The target was a DUF721 domain-containing protein from Desulfobacteraceae bacterium.

Target sequence: MQDKRSKNSESVHIGEVLHTLILSCRKETHTELDIIRRIWNSALNATVTANAQPAALKESILLVTVKSSTVTHQLRFQLFDIMKKINTEMGHDRISEIKLKTGTF

Starting nanobody (VHH), numbered sequentially along the chain: QVQLVESGGGLVQAGDSLRLSCAASGRTDDIFIAGWFRQAPGKERERVASILVPISSTDYADSVKGRFTISRDNAKRTLYLQMNTLKPEDTAVYYCAARYMFEPPYWGQGTQVTVSS

The two are predicted to dock like this:
Amino acid sequence: MQDKRSKNSESVHIGEVLHTLILSCRKETHTELDIIRRIWNSALNATVTANAQPAALKESILLVTVKSSTVTHQLRFQLFDIMKKINTEMGHDRISEIKLKTGTF
Amino acid sequence: QVQLVESGGGLVQAGDSLRLSCAASGRTDDIFIAGWFRQAPGKERERVASILVPISSTDYADSVKGRFTISRDNAKRTLYLQMNTLKPEDTAVYYCAARYMFEPPYWGQGTQVTVSS
Repeated sequence: MQDKRSKNSESVHIGEVLHTLILSCRKETHTELDIIRRIWNSALNATVTANAQPAALKESILLVTVKSSTVTHQLRFQLFDIMKKINTEMGHDRISEIKLKTGTF
Repeated sequence: QVQLVESGGGLVQAGDSLRLSCAASGRTDDIFIAGWFRQAPGKERERVASILVPISSTDYADSVKGRFTISRDNAKRTLYLQMNTLKPEDTAVYYCAARYMFEPPYWGQGTQVTVSS
């Protein structure tokens, strides 16, 4: 049933500036990545979430941007558990791998 | 508390269609994920289909893809499972389930679906 909710953005999709929809539907948190971010931020402590955030979802691979190596070490011990929690909340095995990449956000 | 009541099960022949319904009552806030599970005798309960309510994203077990469709009517707080091209191996007790984020699921009582060859 989840068929064609999202549409291609052609020109400058207002660059994420809030405005209406149909419009507002698109705006809020209407992607799987947004749902995964909610789970991530709820399941991990503030130190981790301030320094590591889901950035993209490519098929079943979740890319997480990490600001510092300090958090990377701690996060590696939690990767399996957070992946299981995400999948449990999503109701199926949505994520098969989490990749960490250093970056800014 | 949430109450879930299934209906629409029955005895049909292979190739037939059935539509299951699950009416939800109780809490008024939005369910996070809802779905249908089934359990055949001697087997573990398995997920058949689910819908992630905030984005209306659906997922299906491989054994039912293309034959079953999950949908919901938000105004009536009702979840549906349209089952087409039924096979004897679809015979099971079907359960509706609904869950709020980070909470345990609520379950219906189950409805029997029997598909004879």

All structures and binding outcomes here came from computational prediction, and none was measured.

## Round 1: Phe32Leu

Phe32Leu, in the binder's CDR1, was predicted to destabilize the complex. Phe32 had rested against target Ile35 and Glu89, whereas leucine only grazed them. The smaller side chain probably lacked the reach to cover both, and the starting design remained the parent sequence.

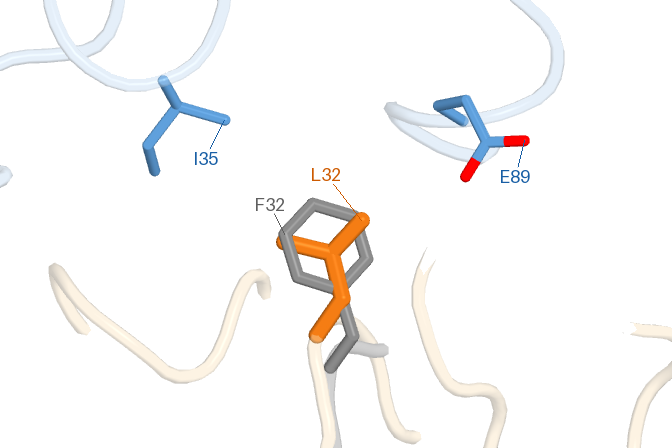
Phe32Leu beside target Ile35 and Glu89, with the old side chain in gray, the new one in orange and target residues in blue. Here and below, any dashes link polar atoms that lie close in one sampled model; the text follows the consensus of the predictions, so the two can differ.

## Round 2: Phe102Leu

With Phe102Leu in CDR3, the binder was expected to bind the target better. The phenyl ring had lain against target Ile39, Ser42, Lys85 and Glu89. Leucine kept Ser42, Glu89 and the backbone hydrogen bond to Glu89, and added target Ala43, while binder Phe32 took over the contact with Ile39. A flexible aliphatic side chain may have fitted these small helical residues better than a flat ring. The variant became the parent sequence.

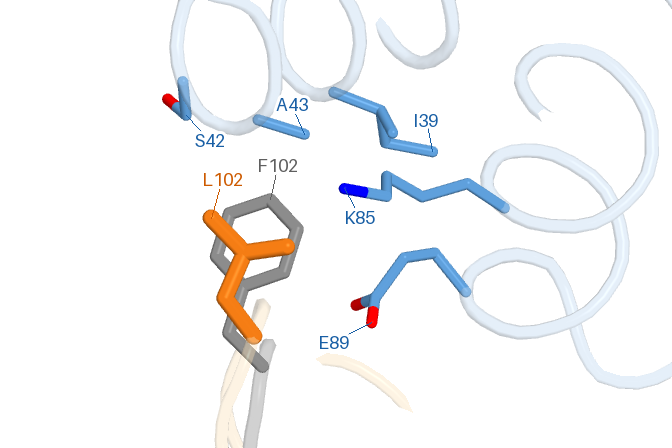
Phe102Leu with target Ile39, Ser42, Ala43, Lys85 and Glu89.

## Round 3: Leu102Val

Leu102Val was computed to be strongly unfavorable for binding. The backbone hydrogen bond to target Glu89 survived, but the packing against Ser42, Ala43 and Glu89 disappeared. Valine, one carbon shorter and branched next to the backbone, apparently could not reach that surface. Leu102 was kept.

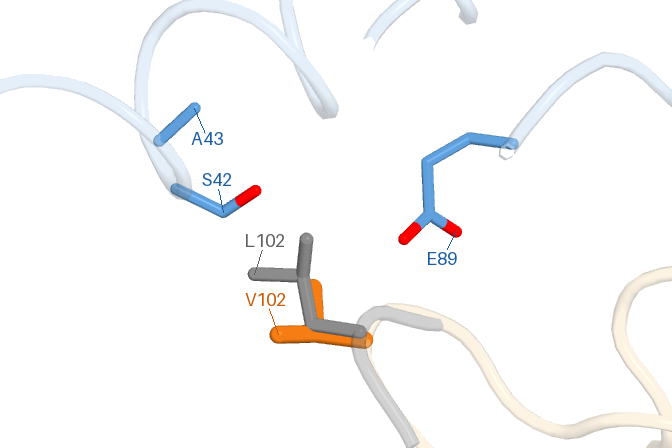
Leu102Val with target Ser42, Ala43 and Glu89.

## Round 4: Phe32Trp, Ile55Leu and Arg99Lys

Versus the parent sequence, the combination of Phe32Trp, Ile55Leu and Arg99Lys bound better in the prediction. Trp32 retained the contacts with target Ile35, Ile39 and Glu89, extended to Arg38, and hydrogen-bonded to the Glu89 backbone, which phenylalanine's ring cannot do. In CDR2, Leu55 stayed on target Thr31, Glu32 and Ile35 but left His30. In CDR3, Lys99 preserved the salt bridge to target Glu89 while giving up arginine's packing there and its hydrogen bonds to the Thr88 and Glu89 backbone.

Binder Arg47, Leu52 and Asp59 also lost contact with target Gly91, Ile35 and His92, respectively. This round alone could not assign the gain to any one mutation, and all three were carried forward.

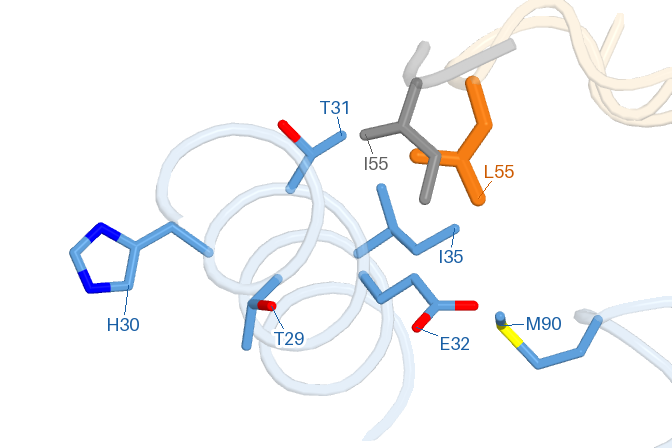
Ile55Leu with target His30, Thr31, Glu32, Ile35 and Met90.

## Round 5: Trp32Phe

Introduced into this binder, Trp32Phe was a large predicted setback for binding. Tryptophan had spanned target Ile35, Arg38, Ile39 and Glu89, but with phenylalanine the binder could not be placed reliably. The reversion suggested that the previous round's combination depended on Trp32, which stayed.

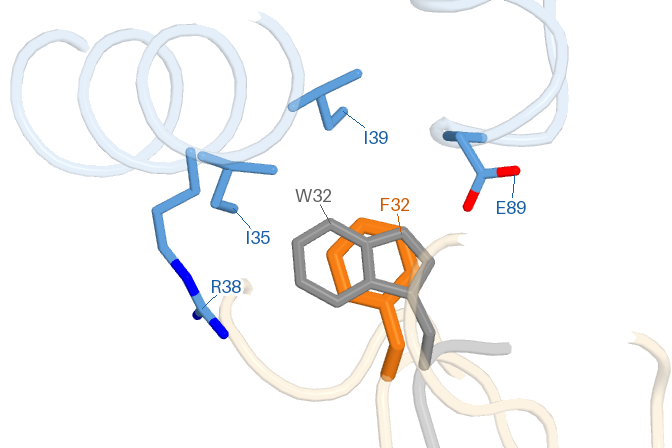
Trp32Phe with target Ile35, Arg38, Ile39 and Glu89.

## Round 6: Ile33Leu

Following Ile33Leu in CDR1, the binder was predicted to bind more strongly. Isoleucine had only brushed target residues Thr88 to Gly91, while leucine settled onto Gly91, in the loop after a helix. Binder Arg47, in the framework, regained its hydrogen bond to the Gly91 backbone, and binder Asp59 and Met101 made contact with target His92 and Arg38, respectively. Trp32 stopped packing against Glu89.

Glycine leaves the backbone exposed, and moving the side-chain branch outward probably let the binder sit more snugly on it. This became the parent sequence.

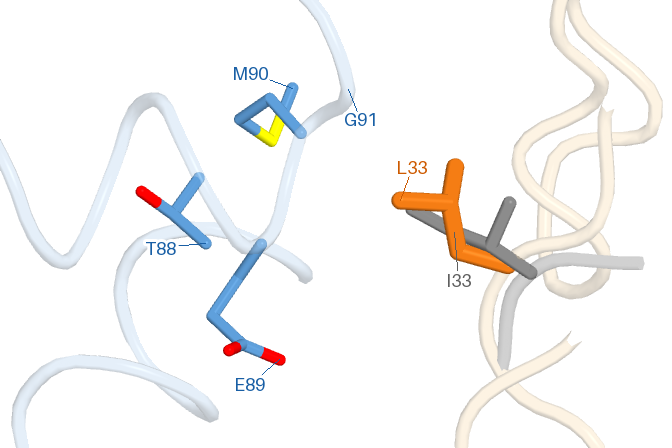
Ile33Leu with target Thr88, Glu89, Met90 and Gly91.

## Round 7: Tyr100His

Tyr100His, in CDR3, left the modelled stability of the complex about unchanged. Both rings made only marginal contact with target Glu89, so there was probably little to gain or lose. The parent sequence kept Tyr100.

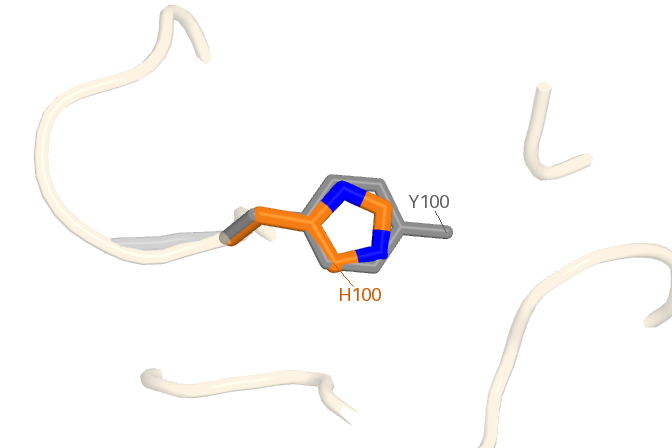
Tyr100His, with no target residue near enough to be drawn.

## Round 8: Leu52Tyr

With Leu52Tyr in CDR2, the binder was expected to bind much worse. Leucine's hydrophobic contact with target Met90 gave way to a hydrogen bond to the Glu89 backbone, and the binder shifted. Binder Trp32 and Met101 gained contacts with Glu89, but Leu33 and Arg47 came off target Gly91, and Leu55 came off target Glu32. The larger, polar ring seemed to gain its bond at the expense of the overall fit, and Leu52 was retained.

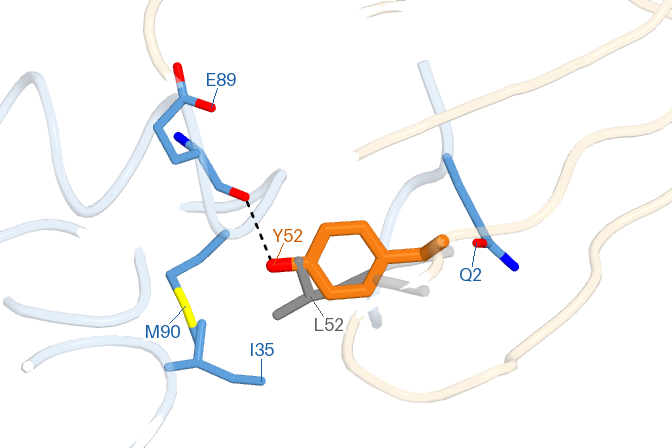
Leu52Tyr with target Ile35, Glu89 and Met90.

## Round 9: Trp32Phe

Trp32Phe, now alongside Leu33, was computed to be unfavorable for binding. This time the complex could be modelled, with phenylalanine against target Ile35, Ile39 and Glu89. It lacked tryptophan's contact with Arg38 and its hydrogen bond to the Glu89 backbone, which plausibly explained the loss. Trp32 stayed.

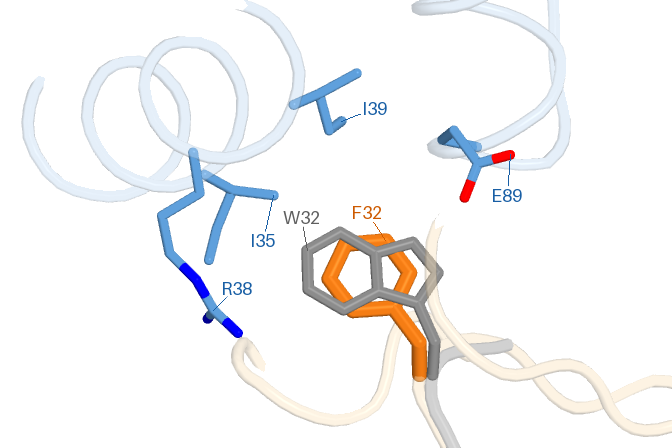
Trp32Phe with target Ile35, Arg38, Ile39 and Glu89.

## Round 10: Tyr100Gln

Versus the parent sequence, Tyr100Gln bound about equally well in the prediction. Glutamine, like tyrosine, hardly met target Glu89, suggesting that this position did not need a ring. The mutation was not adopted.

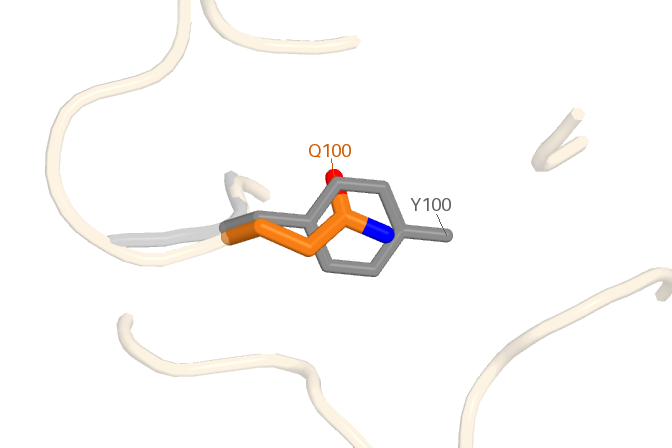
Tyr100Gln, with no target residue within drawing distance.

## Round 11: Leu33Trp

Introduced into this binder, Leu33Trp was a major predicted setback. Where leucine had rested on target Gly91, tryptophan found no consistent contact. Binder Arg47, Asp59 and Trp32 also lost target Gly91, His92 and Arg38, respectively. The indole was probably too bulky for such a close approach to the loop, and Leu33 was kept.

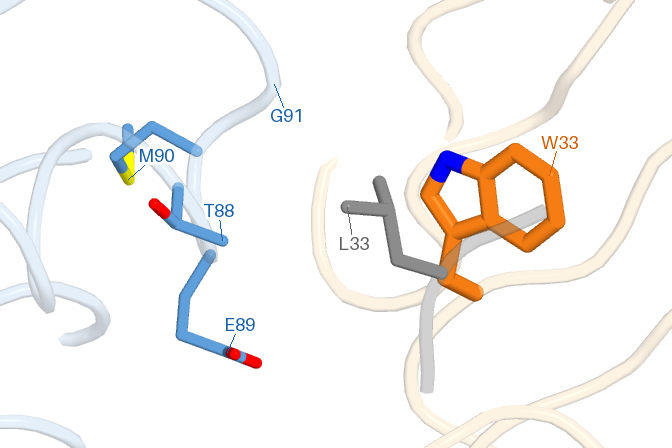
Leu33Trp with target Thr88, Glu89, Met90 and Gly91.

## Round 12: Ser50Val, Leu52Asn and Leu55Glu

Following Ser50Val, Leu52Asn and Leu55Glu, all in CDR2, the binder was predicted to bind far more weakly. No dependable binding geometry emerged. In the parent sequence, Ser50 had skimmed target Gly91, Leu52 had met Met90, and Leu55 had covered Thr31, Glu32 and Ile35. Losing two hydrophobic side chains and placing a negative charge near target Glu32 could each have hurt, but the effects could not be separated. None was carried forward.

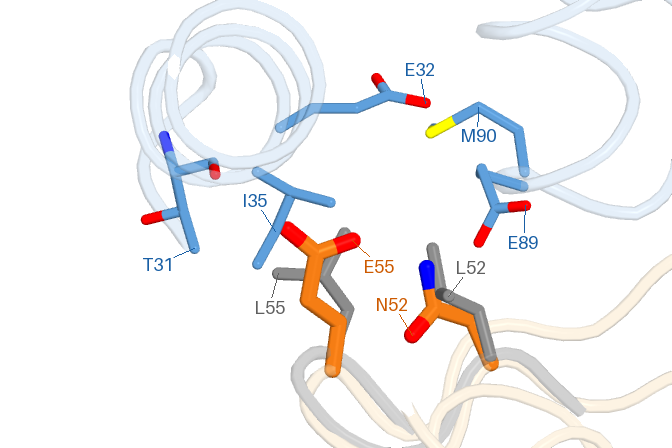
Leu55Glu and Leu52Asn, laid onto the parent sequence's pose, with target Thr31, Glu32, Ile35, Glu89 and Met90.

## Round 13: Leu33Thr, Ser50Leu and Met101Val

Together, Leu33Thr, Ser50Leu and Met101Val were predicted to destabilize the complex severely. The binder's placement was too uncertain to read new contacts. Shorter side chains may have withdrawn position 33 from target Gly91 and position 101 from Arg38 and Ile39, while Leu50 may have crowded the loop. No single cause could be established, and the parent sequence stood.

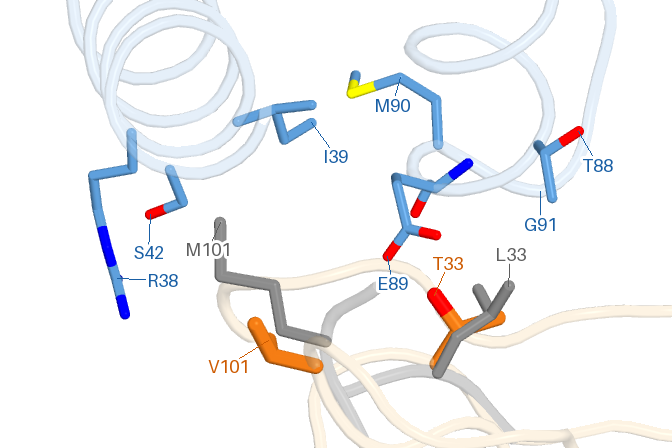
Met101Val and Leu33Thr, laid onto the parent sequence's pose, with target Arg38, Ile39, Glu89 and Gly91.

## Round 14: Trp32Tyr

With Trp32Tyr, the binder was expected to bind much worse. Tyrosine kept target Ile35 and the hydrogen bond to the Glu89 backbone, and packed against Glu89. However, it lost Arg38 and Ile39, and binder Leu102 lost target Ala43. The hydrogen bond alone was apparently insufficient without the indole's broad coverage of the helix. Trp32 was retained.

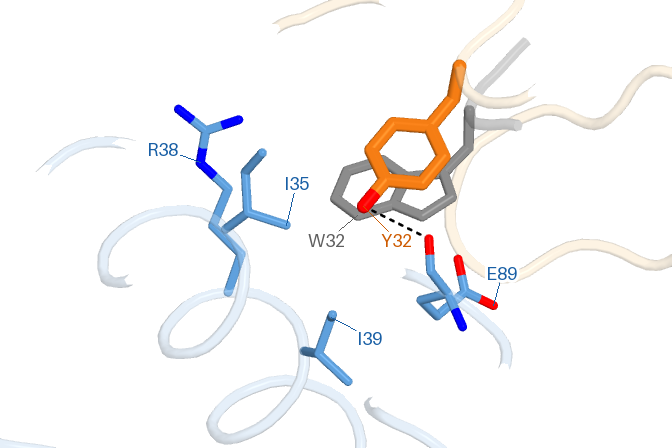
Trp32Tyr with target Ile35, Arg38, Ile39 and Glu89.

## Round 15: Leu33Ala

Leu33Ala was computed to be highly unfavorable for binding. Alanine held no lasting contact in place of leucine's with target Gly91, and the binder moved. Binder Trp32 picked up target Glu89, but Arg47 and Asp59 again lost Gly91 and His92. With both alanine and tryptophan faring poorly, position 33 appeared to need a closely matched size, so Leu33 stayed.

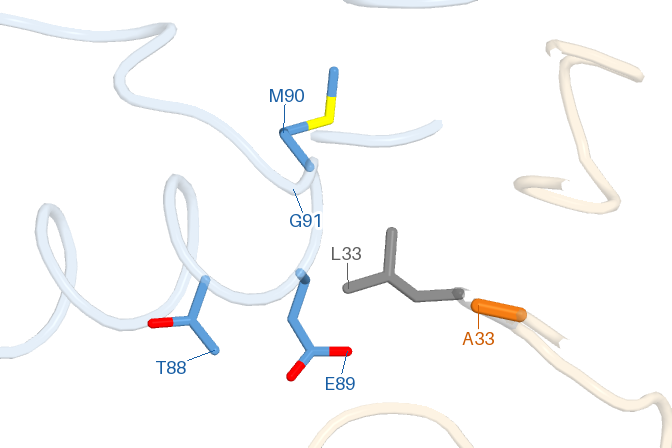
Leu33Ala with target Thr88, Glu89, Met90 and Gly91.

## Round 16: Ser50Arg, Leu55Ile and Lys99Arg

Versus the parent sequence, the combination of Ser50Arg, Leu55Ile and Lys99Arg bound worse in the prediction. Arg50 reached much further than serine, lying on target Gly91 and hydrogen-bonding to His92 and the Met90 backbone. Ile55 kept target Ile35 but traded Thr31 and Glu32 for His30. Arg99 maintained the Glu89 salt bridge and added a hydrogen bond to the target's Thr88 backbone.

Meanwhile, binder Arg47 lost its bond to Gly91 and Met101 lost target Arg38. The new polar contacts apparently did not offset the losses, though no one mutation could be blamed. The set was dropped.

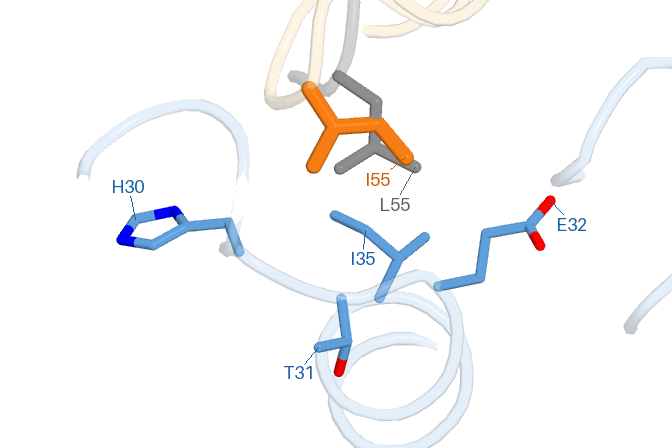
Leu55Ile with target His30, Thr31, Glu32 and Ile35.

## Round 17: Leu55Tyr

Introduced into this binder, Leu55Tyr was predicted to be roughly neutral for binding. Tyrosine kept target Ile35 and exchanged Thr31 and Glu32 for a hydrogen bond to Arg38. Binder Leu52 replaced Pro54 on Ile35, Trp32 gained a hydrogen bond to target Glu89, and Met101 reached target Ser42. Gains and losses seemed to cancel, and Leu55 remained.

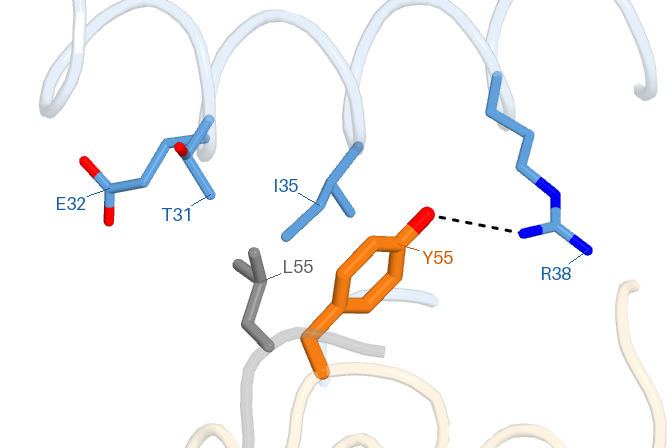
Leu55Tyr with target Thr31, Glu32, Ile35 and Arg38.

## The overall best design

The best design was the parent sequence from round 6, carrying Phe32Trp, Ile33Leu, Ile55Leu, Arg99Lys and Phe102Leu. It had a confidently modelled interface and was predicted to bind far better than the starting nanobody.

Final sequence: QVQLVESGGGLVQAGDSLRLSCAASGRTDDIWLAGWFRQAPGKERERVASILVPLSSTDYADSVKGRFTISRDNAKRTLYLQMNTLKPEDTAVYYCAAKYMLEPPYWGQGTQVTVSS

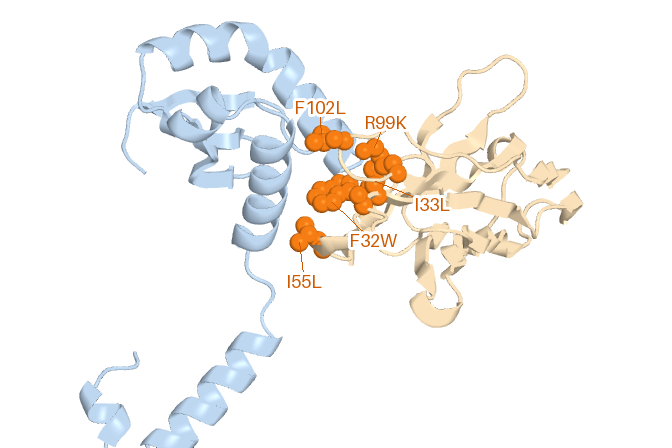
The whole final complex, with the target in pale blue, the binder in pale orange and side chains that differ from the start as orange spheres.

## What the target wants from a binder

The predictions favored hydrophobic coverage of the target's helical surface from Ile35 to Ala43, joined to polar contacts around Glu89 and the Gly91–His92 loop. Binder position 32 did best with tryptophan, which covered Ile35, Arg38 and Ile39 while hydrogen-bonding to the Glu89 backbone. Leucine was preferred at 33, against target Gly91, and at 102, against Ser42, Ala43, Lys85 and Glu89. It also suited position 52, against target Met90.

Supporting contacts came from binder Pro54 on target Ile35, Met101 on Arg38 and Ile39, Arg47 and Asp59 on the loop, and a positive charge at 99 paired with Glu89, though none was tested alone. Binder position 55 accepted leucine or tyrosine, and position 100 tolerated histidine or glutamine.

The predictions argued against smaller rings at binder position 32, very small or very bulky residues at 33, tyrosine at 52 and valine at 102. They also disfavored variants that added hydrogen bonds while disrupting the existing packing and loop contacts.